Client: The target is a DUF2789 domain-containing protein from Pseudomonadota: MDTATRDLNTLFDQLGLASSDHDIEDFIHQHGGTLADSMHLHQAPFWNESQSKFLVEAVREDAEWAETVDTLSALLRH

The starting nanobody, numbered sequentially along its chain, is: QVQLVETGGGLVQAGGSLRLSCAASGNIDSIDVMGWFRQAPGKQRELVAAIARGGFKYYADSVKGRFTISRDNTKGSVYLQMNSLKPEDTAVYYCAATVYDGGRSEFDYWGRGTQVTVSS

Backbone model:
């Protein structure tokens, strides 16, 4: 796994989730529309505690992760 | 501070093809996801396809295998190649975009829409 890039595939791998493009698409199909307009991604009910904590820290402390989290947030709010 | 303009809509027979284009202007470097939504009369607007700056692509199940999204980040353009069109694809198609927002990004920018009509 190339971890120099903070892309969606690497994000899902860090969250302990299946991380192929197909797996990510399925995740978006499954959970799309579940984020309320004011809800941050880390607040979503489908994360466990470790996943939610990782997302909070990644956005706070790593600009590259913040960009990738924004991408996922947008795709889940449709 | 992003404006989106769609072109390429029109009338086509079932089984035909159309290519939609969307040009962004303004602060295009801040754009992350570009995509296409559609809305048929009496239905809710639905996401058809999206493409992230990093290249990740998403398709609705109803169009997967028939539609292809692509993007030119230097021009700020996104395209939707629509093949094997069906009457059910008839809708107004909207270009939409997100900008980076510290982990809270959503589709905030929208074009005016372009009509696609597929006749049987």
């Amino acid at each position: 796994m190339d971890t120099a890039t903070r892309d969606l595939n690497t994000l899902f791998d860090q969250l302990g989730l299946a991380s192929s493009d197909h797996d990510i698409e399925d995740f978006i199909h499954q959970h799309g529309g579940t984020l309320a307009d004011s809800m941050h991604l880390h607040q979503a009910p489908f994360w466990n505690e470790s996943q939610s904590k990782f997302l909070v820290e990644a956005v706070r402390e790593d600009a590259e992760w913040a960009e990738t989290v924004d991408t996922l947030s947008a795709l889940l709010r449709h | 501070q992003v404006q989106l303009v769609e072109t390429g809509g029109g009338l086509v027979q079932a089984g035909g093809s159309l290519r939609l284009s969307c040009a962004a202007s303004g602060n295009i470097d801040s754009i992350d996801v570009m995509g296409w939504f559609r809305q048929a009369p009496g239905k809710q607007r639905e996401l058809v396809a999206a493409i992230a700056r990093g290249g990740f692509k998403y398709y609705a199940d109803s169009v997967k295998g028939r539609f292809t999204i692509s993007r030119d980040n230097t021009k700020g353009s996104v395209y939707l190649q629509m093949n094997s069109l069906k009457p059910e694809d008839t809708a107004v198609y909207y270009c939409a975009a997100t900008v980076y927002d510290g982990g809270r990004s959503e589709f905030d920018y929208w074009g005016r829409g372009t009509q696609v009509t597929v006749s049987s």

Consultant: Every structure and binding outcome here is computed, not measured.

Client: The first step changes the binder's D to E at position 32, F to G at 56, Y to M at 58 and G to Q at 103. On the target, D32 hydrogen-bonds to T71, F56 nestles against L8, D21, I24, I28 and L75, Y58 meets E25, I28 and H29, and G103 bonds to D70. Is this likely to strengthen binding?

Consultant: No, it probably weakens it greatly. No reliable pose emerges. Losing two aromatic rings may be responsible, but no mutation is isolated.

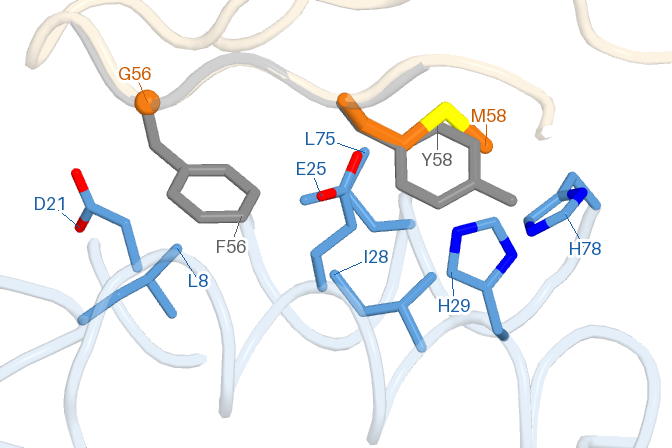
Binder mutations Y to M at 58 and F to G at 56 near target L8, I28 and H29, with old side chains gray, new ones orange and target residues blue. Dashes in these pictures mark polar contacts in a single prediction; only those that persist from model to model count as bonds in the text.

Client: Would D to N at position 32, V to F at 33, G to Y at 103 and E to N at 106 leave it binding any differently? V33 touches target T71, and E106 lies near target D37.

Consultant: Yes, far more weakly, by prediction. The pose is again too uncertain to reveal why, so the starting design stays.

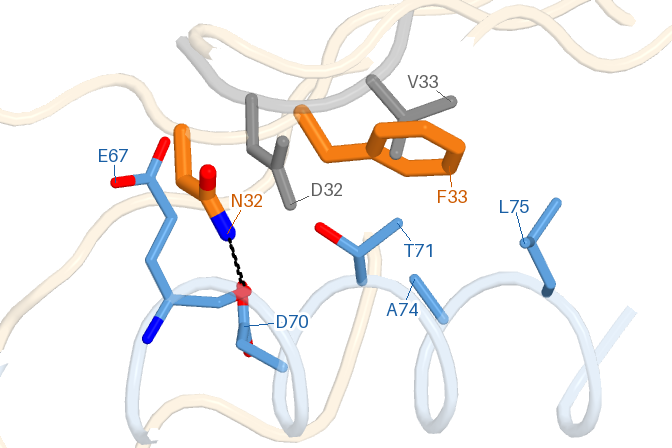
D to N at 32 and V to F at 33, near target D70 and T71.

Client: Would G to R at position 54, D to Y at 101, G to N at 102 and S to A at 105 make the binder better? G54 has no steady partner. The others bond through their backbones to target D70, with S105 also reaching S73, A74 and R77.

Consultant: Probably, yes, and this becomes the running best. R54 gains a salt bridge to target E64 and a hydrogen bond to T68, while the D70 bonds survive. Adding positive charge and removing negative charge plausibly suits this acidic surface.

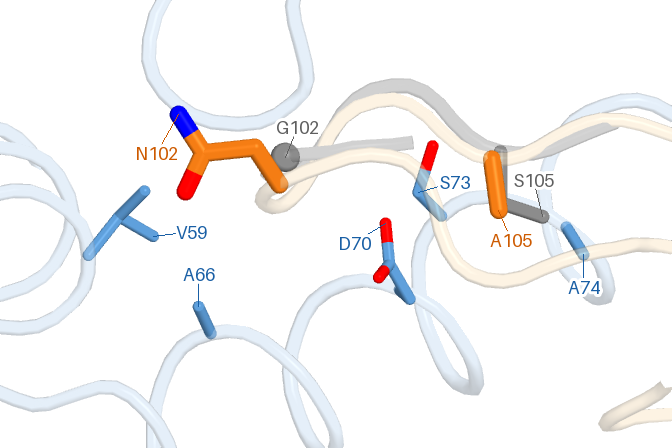
S to A at 105 and G to N at 102, near target D70 and S73.

Client: Do F to D at position 56 and Y to G at 59 weaken the interaction? F56 covers the target's L8 patch, and Y59's backbone bonds to target E25 and H29.

Consultant: Yes, severely, in the model. D56 sits beside the target's like-charged D7, and G59 only grazes E25. A carboxylate seems a poor replacement for a ring on a largely hydrophobic patch.

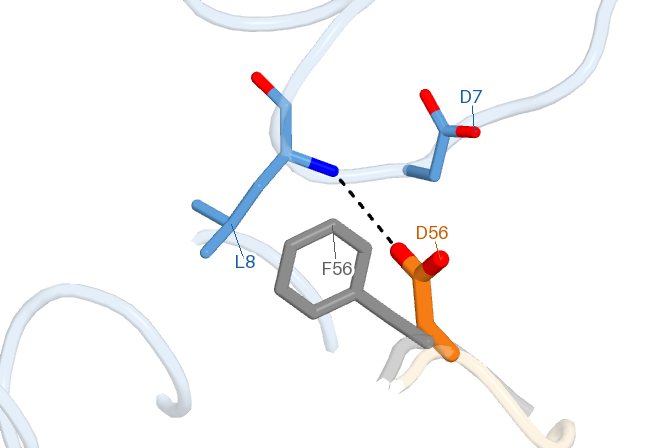
F to D at 56, near target D7 and L8.

Client: Are D to I at position 32 and Y to R at 100 likely to strengthen binding? D32 bonds to target T71, and Y100 rests against E67 and D70.

Consultant: Yes, likely, and both carry forward. I32 lies against target E67 and D70, R100 touches E67, and binder R53 gains a salt bridge to E67. Better charge matching may again explain it.

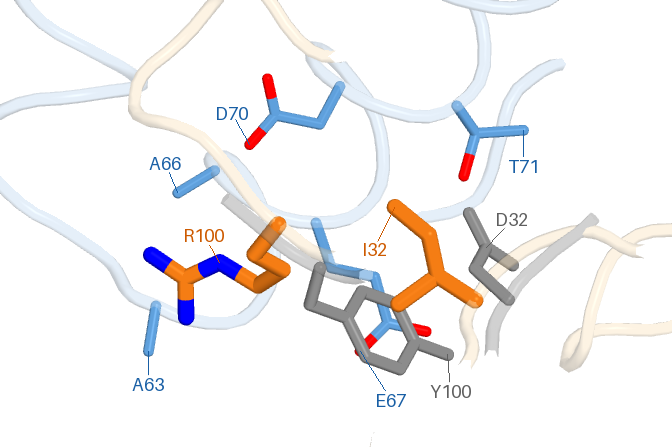
D to I at 32 and Y to R at 100, near target E67 and D70.

Client: Would Y to S at position 59 and R to K at 104 change binding from the running best? Y59 bonds to target E25 and H29, while R104 touches S38 and H40 and bonds to D70.

Consultant: No, essentially no change is predicted, and neither is kept. Those bonds use the binder's backbone and persist, which probably explains the tolerance.

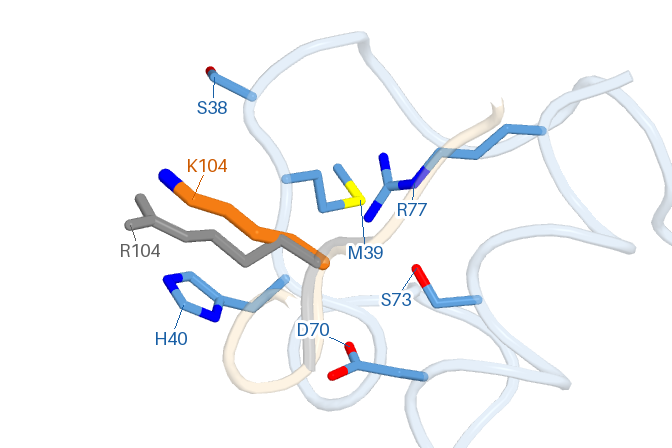
R to K at 104, near target S38, H40 and D70.

Client: Would I to L at position 32, Y to F at 59, G to R at 103 and F to Q at 107 improve the binder? Their target partners are, respectively, E67 and D70, E25 and H29, L41 and D70, and A74.

Consultant: Probably not; it looks far worse. R103 loses glycine's backbone bonds, and Q107 has no steady contact. The CDR3 loop seems dislodged, though no single mutation can be blamed.

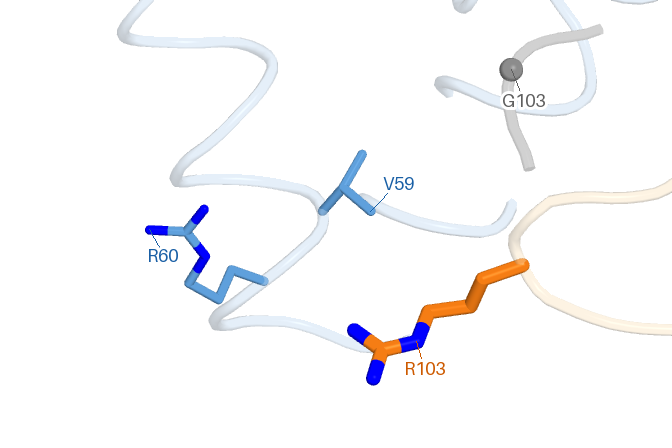
G to R at 103, near target V59 and R60.

Client: Do N to H at position 102 and F to L at 107 weaken the interaction? N102's backbone bonds to target H40 and D70, and F107 touches A74.

Consultant: Yes, the predicted loss is large. Neither replacement holds a steady contact, and binder A105 loses its bond to target D70. The ring at 107 may help seat the loop.

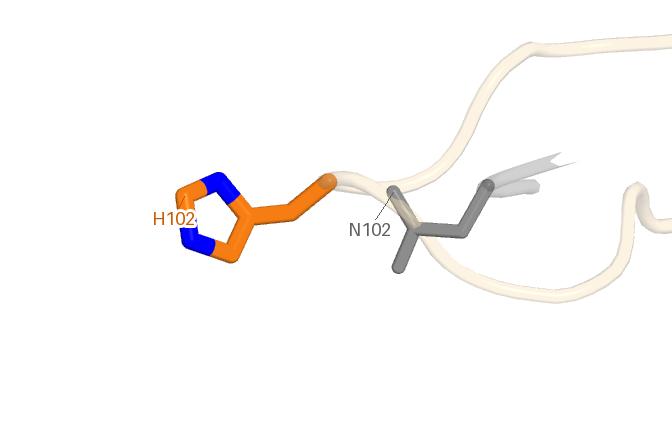
N to H at 102, with no target residue close enough to draw.

Client: Are F to L at position 56 and F to I at 107 likely to strengthen binding? These rings meet the target's L8 patch and A74.

Consultant: No, they probably weaken it sharply. The pose shifts, L56 moves to target D7, T68 and T71, and I107 loses contact. Hydrophobicity alone appears insufficient at one or both positions.

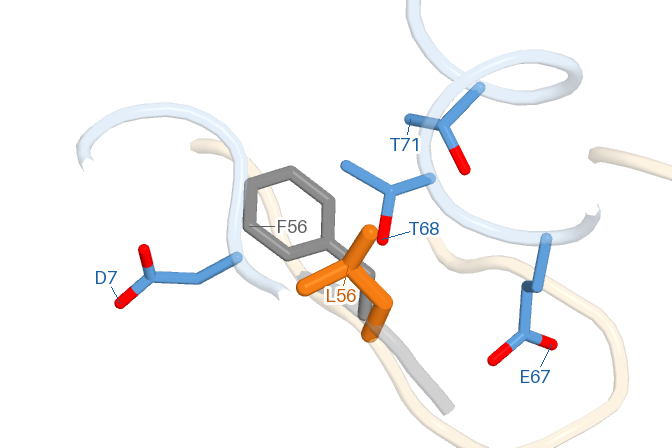
F to L at 56, near target D7, T68 and T71.

Client: Would A to H at position 105 and E to S at 106 alter binding? A105 contacts target D70, S73, A74 and R77, and E106 lies near D37.

Consultant: Yes, it is expected to be much weaker. S106 touches target R77, but H105 loses D70 and A74, and binder R104 loses its D70 bond. Histidine may be too bulky against this helix.

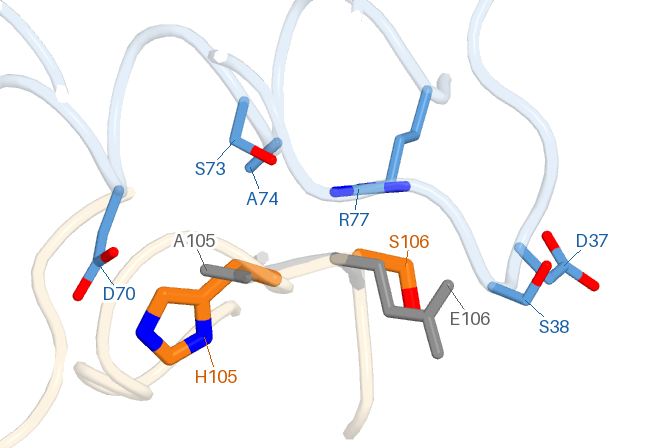
A to H at 105 and E to S at 106, near target D70, S73 and R77.

Client: Would Y to R at position 59 and G to Y at 103 make the binder better? Their backbones bond to target E25 and H29, and to L41 and D70, respectively.

Consultant: Probably not; it looks worse. Y103 reaches target V59, A66 and V69, but bonds to L41, H40 and H29 disappear. The added packing apparently fails to compensate.

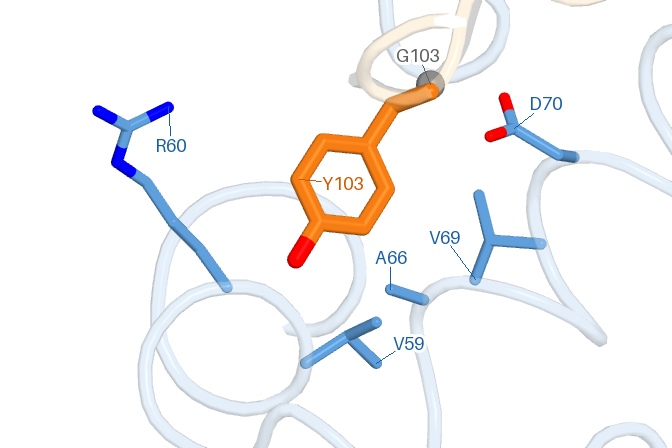
G to Y at 103, near target V59, A66 and V69.

Client: Do F to K at position 56 and G to N at 103 weaken the interaction? F56 covers the target's L8 patch, and G103 bonds to L41 and D70.

Consultant: Yes, greatly, according to the prediction. N103 keeps those bonds and adds packing. K56 finds target N9 and D21 but abandons the hydrophobic residues, making it the likelier cause.

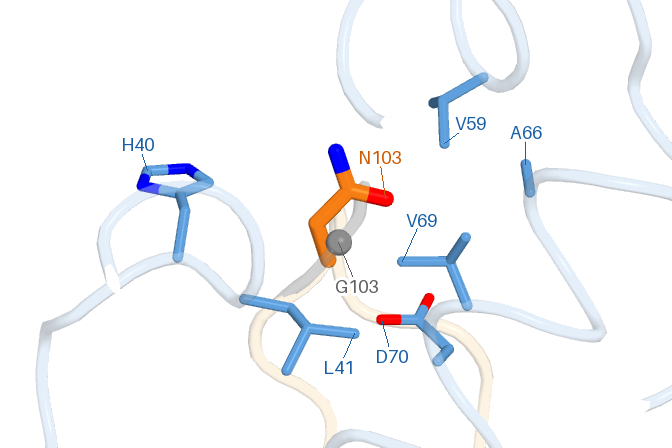
G to N at 103, near target H40, L41, V59 and V69.

Client: Are N to M at position 102 and A to G at 105 likely to strengthen binding? N102 bonds to target H40 and D70, and A105 to D70, S73, A74 and R77.

Consultant: No, probably neutral, so neither is kept. The bonds to target H40 and L41 go, but the backbone's hold on the D70 helix remains, which may be what counts.

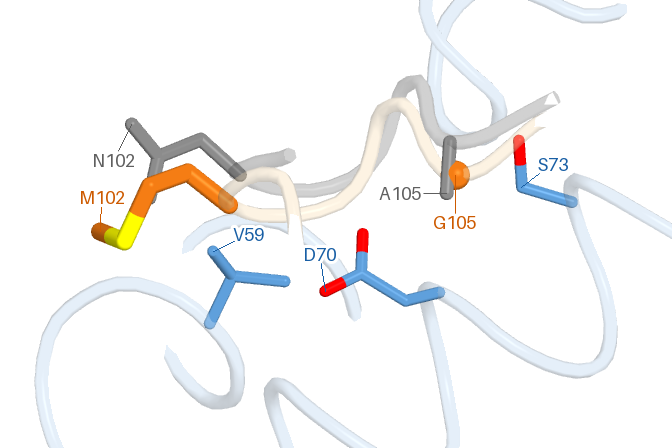
A to G at 105 and N to M at 102, near target D70 and S73.

Client: Would N to G at position 102 and A to S at 105, at those same contacts, leave it binding any differently?

Consultant: Yes, more weakly in the model. The backbone bonds persist and S105 adds a hydrogen bond to target D70, so the contacts don't explain the decline.

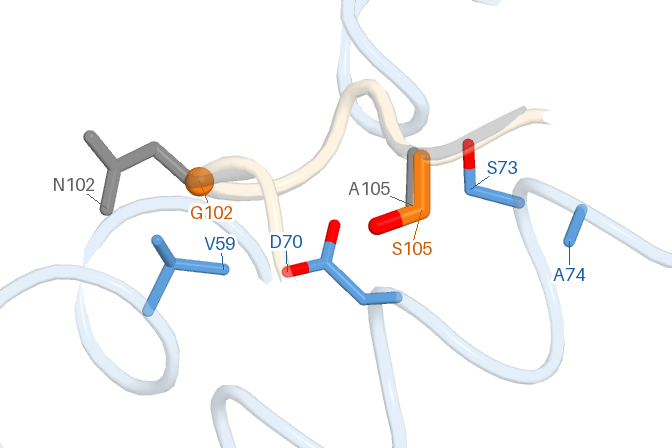
A to S at 105 and N to G at 102, near target D70 and A74.

Client: Would Y to L at position 58 and G to E at 103 make the binder better? Y58 meets target E25, I28 and H29, and G103 bonds to L41 and D70.

Consultant: Probably, yes, and both join the running best. L58 touches target E25 and L75. E103 fits among H40, L41, H42, V59 and V69, hydrogen-bonding to H42 and the backbone of L41 and H42. That network plausibly outweighs binder Y59's lost bonds, though the two mutations share the credit.

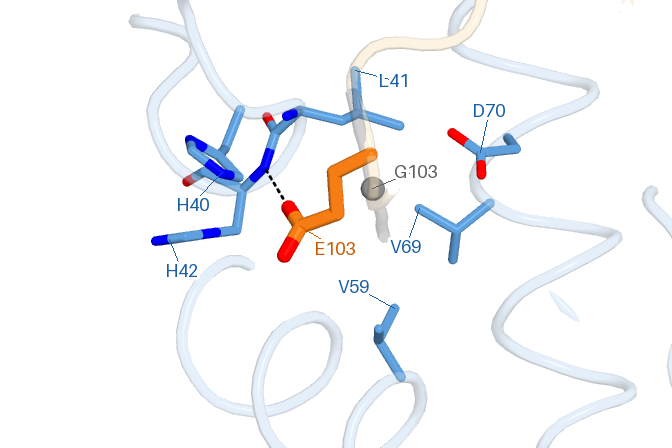
G to E at 103, near target H40, L41 and H42.

Client: Do R to Q at position 54, F to I at 56, E to I at 103 and A to H at 105 weaken the interaction? On the target, R54 pairs with E64 and E67, F56 covers the L8 patch, E103 holds L41 and H42, and A105 lies against D70.

Consultant: Yes, heavily, by prediction. Q54 loses the salt bridges, I56 misses target I28 and L75, and I103 has no steady partner. H105 still touches the helix, but several anchors seem to fail together.

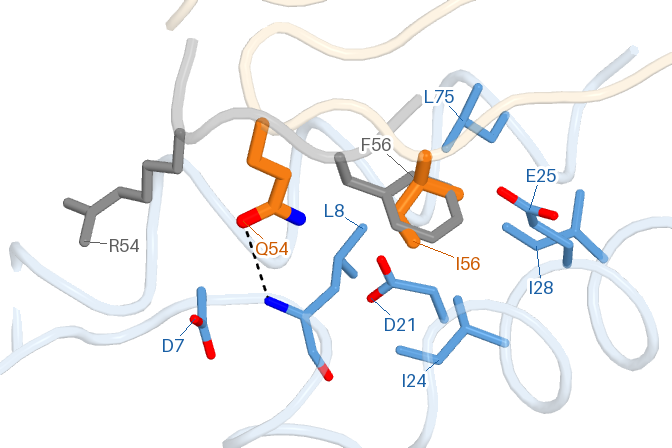
F to I at 56 and R to Q at 54, near target D7, L8 and I24.

Client: Are R to K at position 53 and A to D at 105 likely to strengthen binding? R53 pairs with target E67, and A105 bonds to D70, S73 and A74.

Consultant: No, they probably weaken it considerably. K53 keeps the salt bridge, but D105 sits against target D70 and loses its backbone bonds. Charge repulsion is the likely reason.

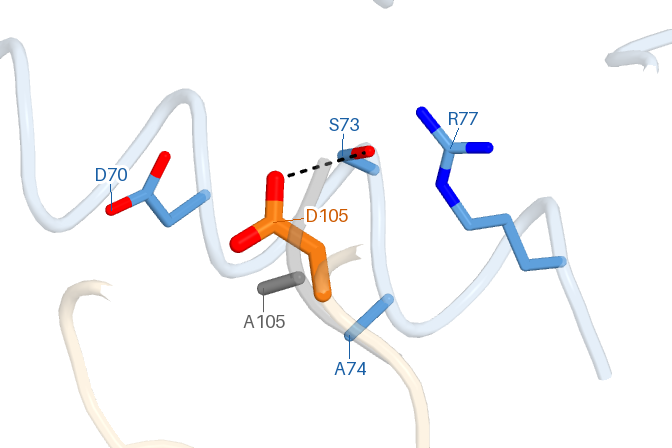
A to D at 105, near target D70 and S73.

Client: Which design is best overall?

Consultant: The one combining the third, fifth and fifteenth steps, with a confidently modelled interface and far better predicted binding than the start: QVQLVETGGGLVQAGGSLRLSCAASGNIDSIIVMGWFRQAPGKQRELVAAIARRGFKLYADSVKGRFTISRDNTKGSVYLQMNSLKPEDTAVYYCAATVRYNERAEFDYWGRGTQVTVSS

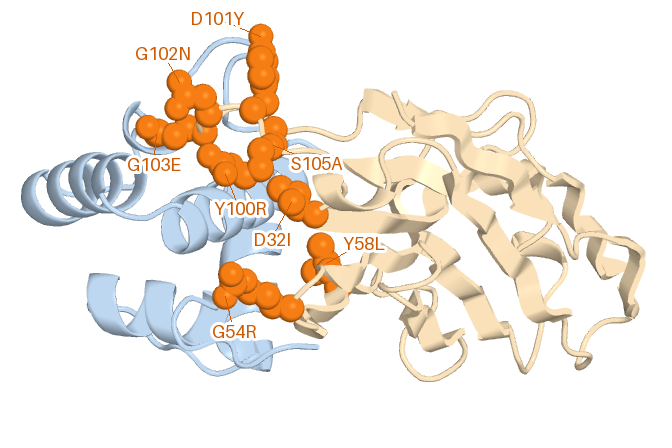
The final complex, target pale blue and binder pale orange, with side chains changed from the start as orange spheres.

Client: What does this target want from a binder?

Consultant: The predictions favor phenylalanine at binder position 56, covering target L8, I24, I28 and L75, with leucine nearby at 58. They favor arginines at 53, 54 and 100 facing target E64, E67 and D70, and uncharged isoleucine at 32. The binder's backbone from 101 to 105 should grip target D70, with glutamate at 103 reaching L41 and H42, and a small residue such as alanine at 105.

They disfavor bulk or negative charge at 105 and replacing the phenylalanine at 56 or 107. Because mutations always come in groups, these individual preferences remain inferences.